Mutating a nanobody against a molybdopterin synthase sulfur carrier subunit

The target is the molybdopterin synthase sulfur carrier subunit from Planctomycetaceae.

Target sequence: MPRLFIPPLLKPYCKGAAEAVVEGTTVREAVESLDEMYPGVKERLCPEGTLRAGLAVTVDQNVTPRGLSEKVTPESEIHFLPAIGGG

Starting nanobody, numbered sequentially along the chain: QVKLQESGGGLVQPGGSLRLSCASSVPISSLQRMGWYRQAPGKQRELVAGIDDDGGTYYADSVKGRFTISRDDAKNTVFLQMNSLTTEDTAVYYCNAVTNVDGVLRPYWGQGTQVTVSS

Here is the predicted structure of the unmutated complex.
């Protein structure tokens, strides 16, 4: 099961947890798995089905141009980081 | 490590009642959350009701007023009392638990119990 690291904006809604072991084969599915644990976190991270403005997703420390559609494996580590303008 | 066993499903007429049980292999006081989810054929799994470690409860809009989640810590069991059932409640009902160990959330699922509402 892949590991999703909980970004600071979500920590108050996950009782301060640092990470979650999730299900799924894409970043989107992993976020849906976290939302099953804490309903509401998916909408906060992905309003209207797209990643919140100002965030980027990484899989195994690589920024992913596919975002939520990026594939993951059971060994994957998923992070959500502030998107840095001008880079 | 957490094993969950559902029981209490079956066939019931519209307007009827069922009580589902979910027995945990560990003290439910050690679990951060437990809940009931359901999945009808061809649909995504959806939240029905949840109960957290401080006793807070949560219900899907489609079931509030009809379903009640509760817990009995001495029996390591969570219950779902389902009243005023309709055919829209027909689904496999899954028990879920979430642990939080050192800041890491882990989910556990039962095998599911079938609830069929049919005249």
């Amino acid at each position: 099961m892949p590991r999703l690291f909980i970004p600071p904006l979500l920590k108050p809604y996950c009782k301060g947890a640092a990470e979650a072991v999730v299900e799924g084969t894409t970043v989107r599915e992993a976020v849906e798995s976290l939302d099953e644990m804490y309903p509401g976190v998916k909408e906060r991270l992905c309003p209207e089905g797209t990643l919140r403005a100002g965030l980027a997703v990484t899989v195994d420390q690589n920024v992913t141009p596919r975002g939520l559609s990026e594939k993951v494996t059971p060994e994957s580590e998923i992070h959500f980081l502030p998107a840095i303008g001008g880079g | 490590q957490v094993k969950l066993q559902e029981s209490g499903g079956g066939l019931v007429q519209p307007g009827g009642s069922l009580r589902l049980s979910c027995a945990s292999s560990v003290p439910i006081s050690s679990l951060q959350r437990m809940g009931w989810y359901r999945q009808a054929p061809g649909k995504q799994r959806e939240l029905v009701a949840g109960i957290d470690d401080d006793g807070g409860t949560y219900y899907a809009d489609s079931v509030k007023g009809r379903f009640t989640i509760s817990r009995d810590d001495a029996k390591n069991t969570v219950f779902l009392q389902m009243n005023s059932l309709t055919t829209e409640d027909t689904a496999v009902y899954y028990c879920n638990a979430v642990t939080n160990v050192d800041g890491v959330l882990r989910p556990y699922w039962g095998q599911g119990t079938q609830v069929t509402v049919s005249s």

Every structure and binding effect here is a computed prediction, not a measurement.

Q: Does mutating the binder's Arg33 to Ile and Pro107 to Leu improve recognition of the target?

A: Yes, predicted recognition improves. In CDR1, Arg33 lies against the target's Met37 and Tyr38 and hydrogen bonds to the Met37 backbone; Ile keeps only the Tyr38 packing. In CDR3, Leu107 retains proline's contact with target Met37 and trades Met1 for Glu36. Nonpolar packing here may outweigh the lost polar contacts, which include a salt bridge from framework Arg45 to target Glu23. Neither mutation can be credited alone, and both enter the running best.

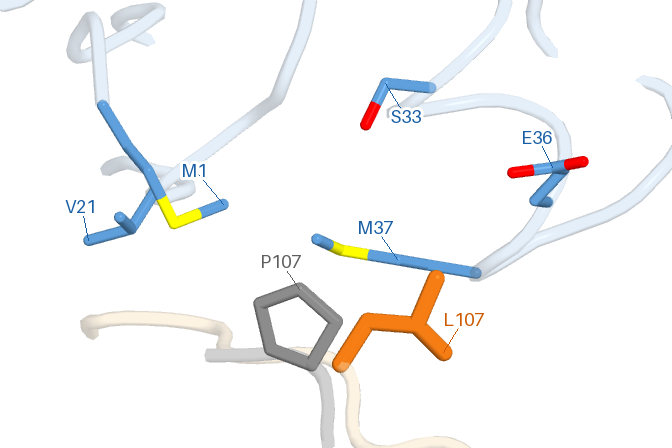
Pro107 to Leu, with the old side chain in gray, the new one in orange and target residues, including Met1, Glu36 and Met37, in blue. These views use one predicted model apiece and draw its polar contacts as dashes; only those that persist from model to model count as bonds in the text.

Q: Do the binder mutations Ile33 to Glu and Tyr58 to Pro strengthen or weaken the complex?

A: They are predicted to weaken it. Glu33 only grazes the target's Met37, Tyr38 and Pro39, a largely nonpolar patch with little to offer a carboxylate. In CDR2, Tyr58 rests on target Pro39, while proline makes no lasting contact. Either loss of packing could be responsible, and both mutations are dropped.

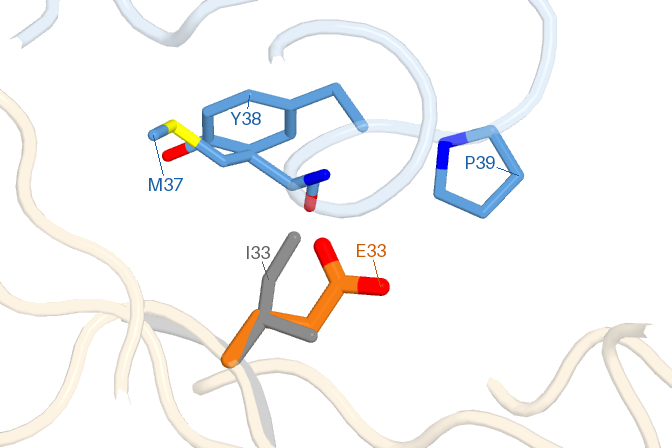
Ile33 to Glu beside target Met37, Tyr38 and Pro39.

Q: If you tried Tyr58 to Asp and Leu107 to Phe in the binder, what would you anticipate?

A: A large decline in predicted binding. The variant cannot be placed reliably on the target, so its contacts are unknown. Asp would put a charge where tyrosine covers target Pro39, and Phe may be too bulky for leucine's place against target Glu36 and Met37. The running best stands.

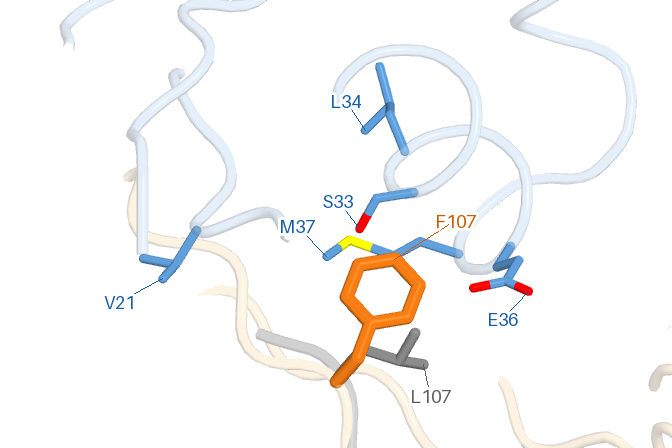
Leu107 to Phe, laid onto the earlier design's pose, near target Val21, Glu36 and Met37.

Q: Is changing the binder's Asp52 to Phe and Tyr58 to Leu harmful or helpful?

A: Harmful, the prediction suggests. Leu58 still meets the target's Pro39, but Phe52 in CDR2 gives up a salt bridge with target Lys15 to lie against Tyr38. Lys15 also loses its salt bridge with binder Asp54 and its packing with binder Gln32. The lost charge pairing seems the likelier cause, and neither mutation is kept.

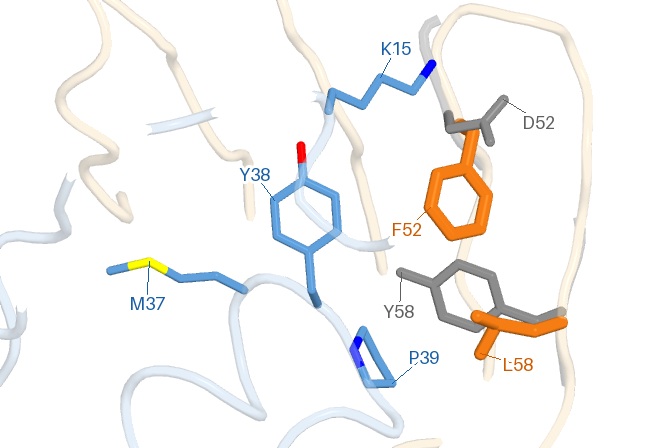
Asp52 to Phe and Tyr58 to Leu, with target Lys15, Tyr38 and Pro39.

Q: Should the binder mutation Asn100 to Asp go into an affinity-maturation round?

A: Yes, it seems to boost predicted binding, and it joins the running best. The contacts do not show why. Both side chains at this CDR3 position merely brush target Ala17, and binder Gln32 actually loses its packing on target Lys15 and its hydrogen bond to Tyr38. One possibility is that the added negative charge attracts Lys15 from a distance.

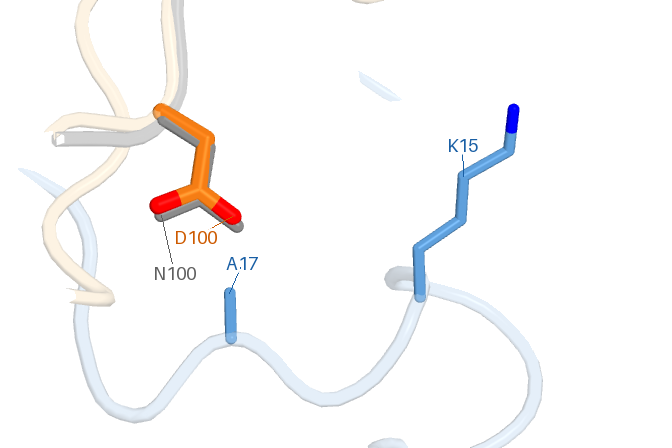
Asn100 to Asp near target Lys15 and Ala17.

Q: Do Asp100 to Ile and Gly103 to Phe in the binder weaken or strengthen binding?

A: They weaken predicted binding greatly, leaving no trustworthy model of the complex. Ile removes the charge that has just helped. Phe adds a ring where Gly103, also in CDR3, forms backbone hydrogen bonds with the target's Ala18 and Glu19. This step cannot separate the two effects, and both mutations are discarded.

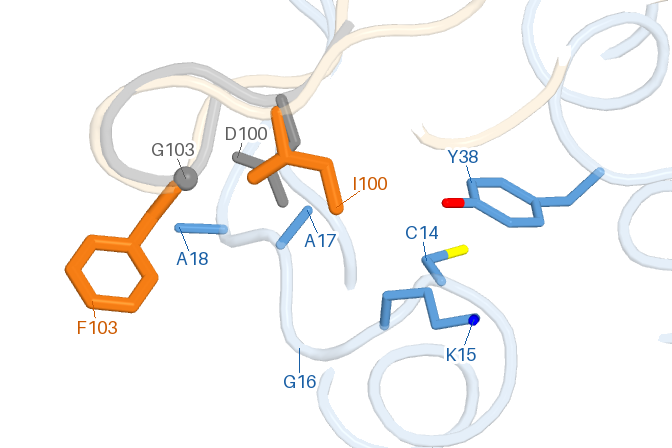
Gly103 to Phe and Asp100 to Ile, with target Lys15, Gly16, Ala17 and Ala18.

Q: Does the binder recognize its target better with Ile33 to Lys and Asp100 to Glu?

A: No, modelled recognition worsens. Lys33 keeps the packing on target Tyr38 and, like the original arginine, hydrogen bonds to the Met37 backbone. Glu100 preserves the charge but loses the light touch on target Ala17, and binder Asn96 in CDR3 loses a hydrogen bond to the target's Glu36 backbone. The new bond evidently does not compensate, so the running best is unchanged.

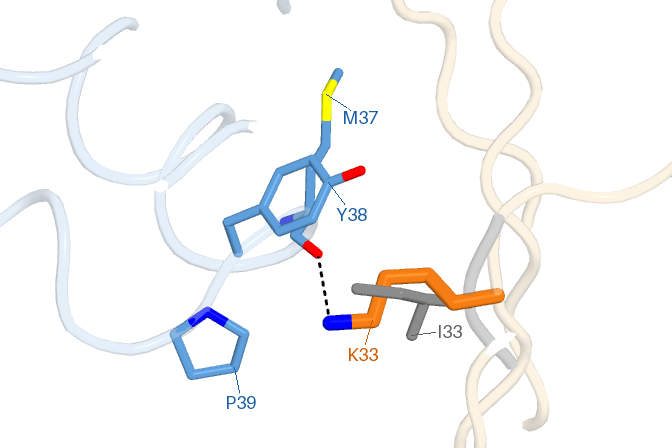
Ile33 to Lys beside target Met37, Tyr38 and Pro39.

Q: Does the binder's Gln32 to Tyr strengthen or weaken the complex?

A: It weakens the predicted complex severely, and no dependable binding arrangement emerges. In the running best, this CDR1 glutamine only skims the target's Lys15 and Tyr38, so there is little direct contact to lose. More probably, a large, rigid ring crowds those residues or distorts the loop. Gln32 stays.

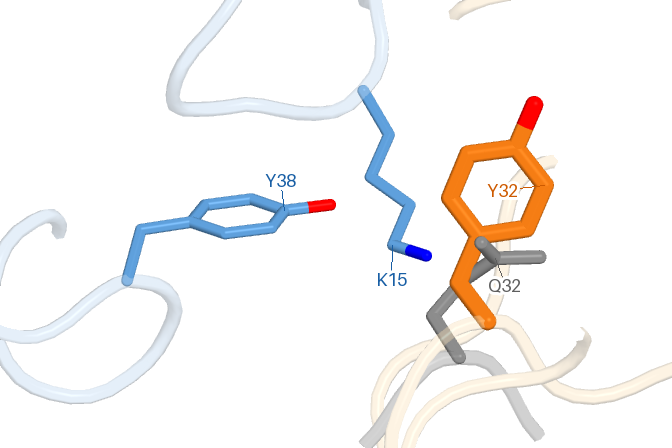
Gln32 to Tyr near target Lys15 and Tyr38.

Q: What would you expect from Leu105 to Ser in the binder?

A: Essentially no change in predicted binding. This CDR3 leucine nestles among the target's Ala17, Ala20, Met37 and Tyr38, while its backbone hydrogen bonds to the strand at Glu19 and Val21. Serine keeps those bonds, loses the Ala17 and Met37 packing, and adds a hydrogen bond to Tyr38. Binder Gln32 regains its contacts with target Lys15 and Tyr38, and binder Val98 now reaches Tyr38 too. These gains may offset the smaller side chain, but the running best keeps Leu.

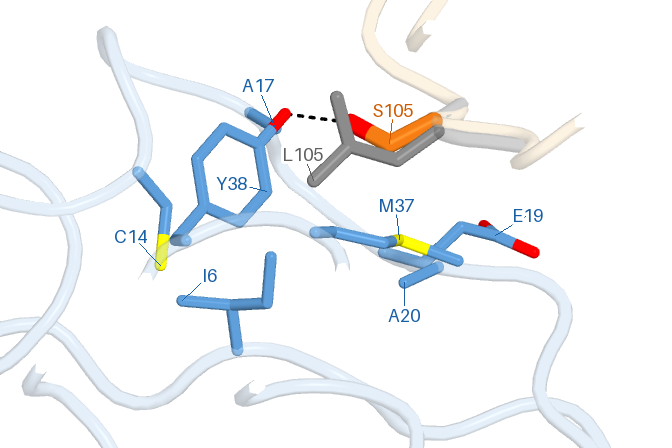
Leu105 to Ser among target Ala17, Glu19, Ala20, Met37 and Tyr38.

Q: Are the binder mutations Asp53 to Leu and Leu105 to Ile harmful or helpful?

A: Very harmful, by the computation, which finds no convincing fit to the target. Leu53 in CDR2 cannot form aspartate's salt bridge with target Lys15. Ile105 remains hydrophobic, but branching next to the backbone could make it an awkward fit against the target's Ala20 and Tyr38. Either might be at fault, and neither is retained.

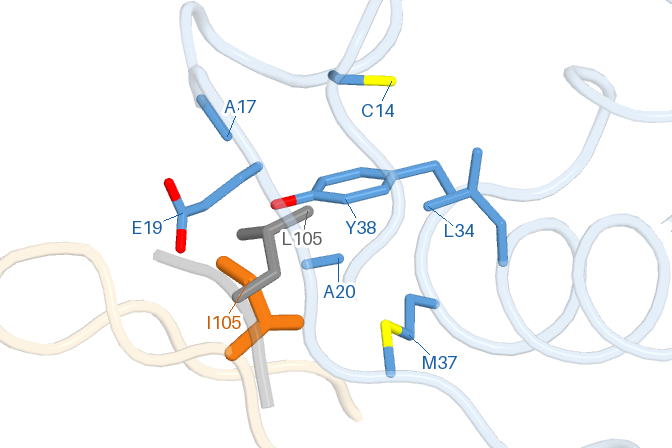
Leu105 to Ile among target Ala17, Ala20, Met37 and Tyr38.

Q: Does the binder's Ile33 to Leu belong in a maturation round?

A: No, it appears to undermine predicted binding. Isoleucine sits against target Tyr38, whereas leucine loses that contact and scarcely reaches Met37. Since the two are equal in size and similarly hydrophobic, shape seems to matter here. Ile33 remains.

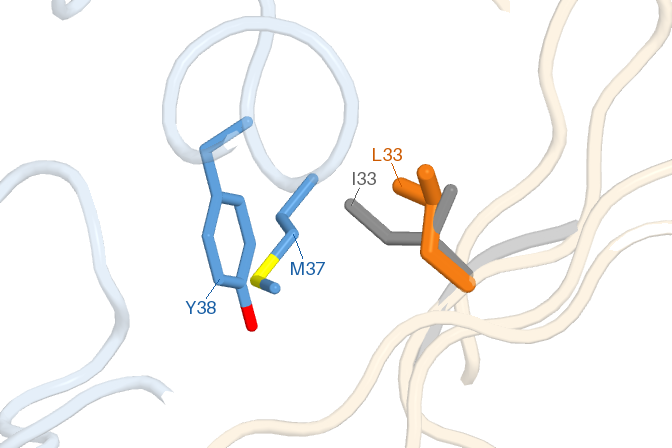
Ile33 to Leu beside target Met37 and Tyr38.

Q: Do Asp52 to Tyr and Asn96 to Ala in the binder weaken or strengthen binding?

A: They weaken it sharply in the prediction, and the binder's placement becomes uncertain. Tyr52 cannot make the salt bridge to target Lys15, and Ala96 lacks the amide that can hydrogen bond to the target's Glu36 backbone. Removing polar anchors on two parts of the target plausibly explains the decline. Both mutations are set aside.

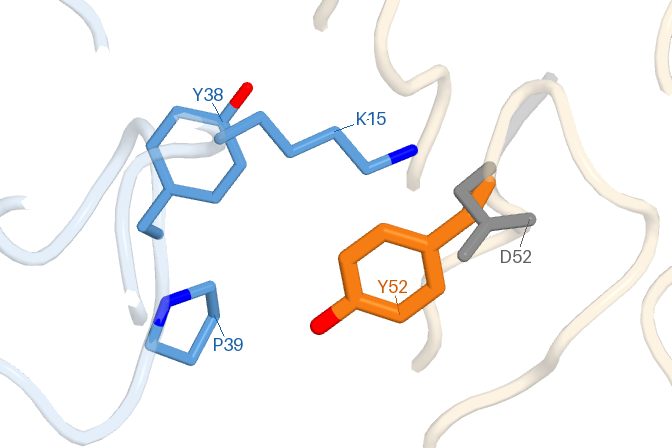
Asp52 to Tyr, laid onto the earlier design's pose, with target Lys15, Tyr38 and Pro39.

Q: Do the binder mutations Gln32 to Ser and Tyr58 to Ile improve recognition?

A: Yes, computed recognition improves, and the pair is carried into the running best. Both new residues make only slight contact, Ser32 with target Tyr38 and Ile58 with Pro39, where tyrosine packed more fully. Meanwhile, binder Asp52 now packs against target Lys15 as well as pairing with its charge. A smaller residue at 32 may let that pair settle together, although neither mutation is tested alone.

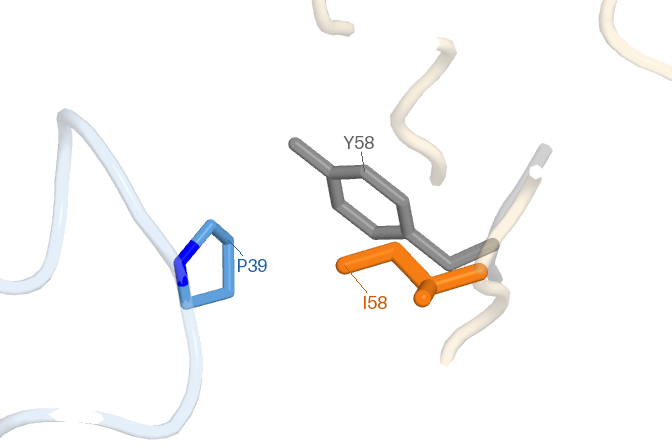
Tyr58 to Ile beside target Pro39.

Q: Does Gly103 to Ser in the binder strengthen or weaken the complex?

A: It is predicted to do neither. Serine preserves the backbone hydrogen bonds to the target's Ala18 and Glu19 and adds packing against Ala17 and Ala18. The extra contact brings no clear benefit, suggesting that the backbone does the work here. The running best keeps glycine.

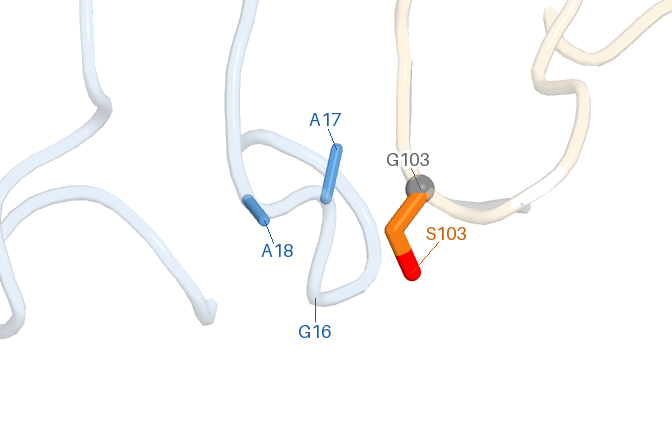
Gly103 to Ser beside target Gly16, Ala17 and Ala18.

Q: If you tried Asp53 to Gln and Asp100 to Tyr in the binder, what would you anticipate?

A: A steep decline in expected binding, with no reliable structure to inspect. Asp53 forms a salt bridge with target Lys15, and Asp100 now lightly touches Lys15 as well as Ala17. Both replacements are neutral, so the pair probably strips too much negative charge from around that lysine. The aspartates stay.

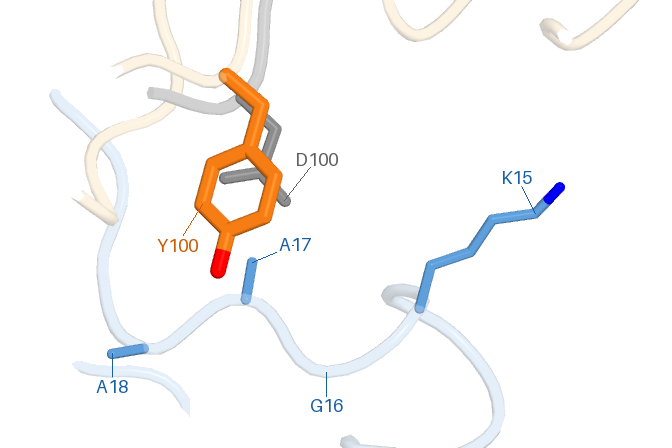
Asp100 to Tyr near target Lys15, Gly16, Ala17 and Ala18.

Q: Is mutating the binder's Asp100 to Arg and Leu107 to Pro harmful or helpful?

A: Very harmful, according to the model. Arg100 packs against target Lys15 and hydrogen bonds to Tyr38 and the backbones of Cys14 and Lys15, but it puts a positive charge beside that lysine, which loses its packing with binder Asp52. Pro107 touches target Met1, Val21 and Met37 but leaves Glu36. Binder Arg45 recovers its salt bridge to target Glu23, while binder Asn96 and Trp109 lose their hold on target Glu36. Charge repulsion and a looser grip on Glu36 could both outweigh the new contacts, and neither mutation is kept.

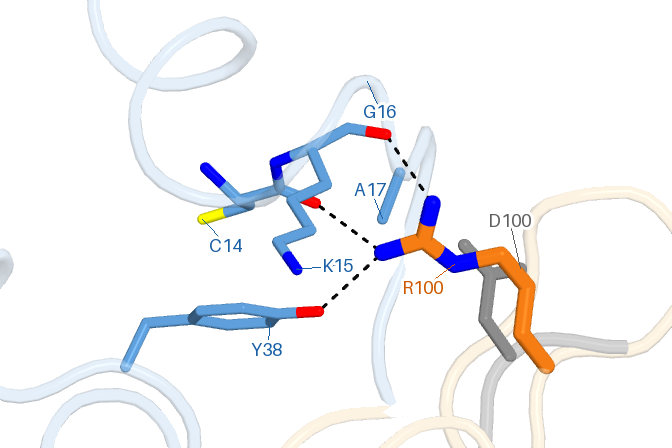
Asp100 to Arg with target Cys14, Lys15 and Tyr38.

Q: Should the binder's Gly103 to His go into a maturation round?

A: It is optional, as predicted binding seems unaffected. Like serine, histidine lies against target Ala17 and Ala18 and preserves the backbone bonds to Ala18 and Glu19. A ring evidently fits, which hints that the earlier decline with Phe103 owed more to losing Asp100. Glycine stays.

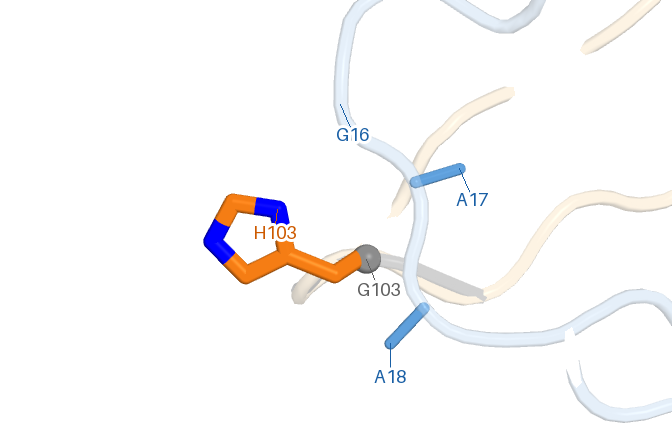
Gly103 to His beside target Gly16, Ala17 and Ala18.

The best design overall carries Gln32 to Ser, Arg33 to Ile, Tyr58 to Ile, Asn100 to Asp and Pro107 to Leu. Its predicted binding is far better than the starting nanobody's, and its interface is modelled with confidence.

Final sequence: QVKLQESGGGLVQPGGSLRLSCASSVPISSLSIMGWYRQAPGKQRELVAGIDDDGGTIYADSVKGRFTISRDDAKNTVFLQMNSLTTEDTAVYYCNAVTDVDGVLRLYWGQGTQVTVSS

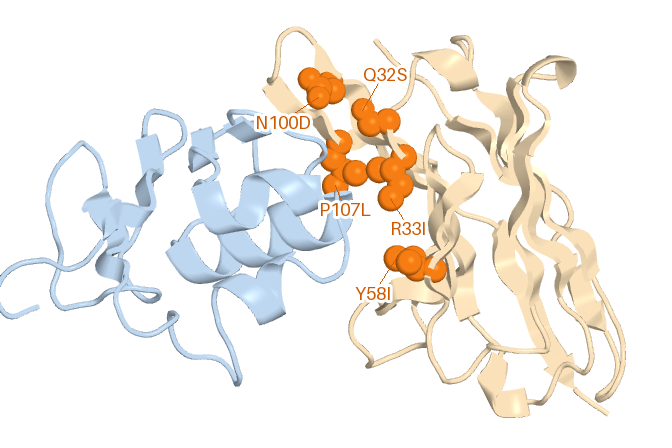
The final complex, with the target in pale blue, the binder in pale orange and the side chains that differ from the start as orange spheres.

So what does this target want? The predictions favor negative charge around its Lys15, with salt bridges from binder Asp52, Asp53 and Asp54, and Asp100 nearby. They also favor a CDR3 backbone that pairs with target Ala18, Glu19 and Val21 through binder positions 103 and 105. Side chains there have some freedom: Gly, Ser or His at 103, and Leu or Ser at 105.

Against the target's helix and the loop after it, the favored binder has medium-sized nonpolar residues: Ile33 on Tyr38, Val98 and Leu107 on Met37, and framework Leu47 on Pro39, with Ile58 close by. Binder Tyr37, Arg45, Asn96 and Trp109 hold target Glu36 through hydrogen bonds, a salt bridge and packing.

The predictions argue against Tyr at binder position 32, where small Ser is accommodated, and against Leu at 33. On the less certain evidence of paired mutations, they also disfavor a charge at 33 and replacing Asp52, Asp53 or Asp100, even with a residue that makes more contacts.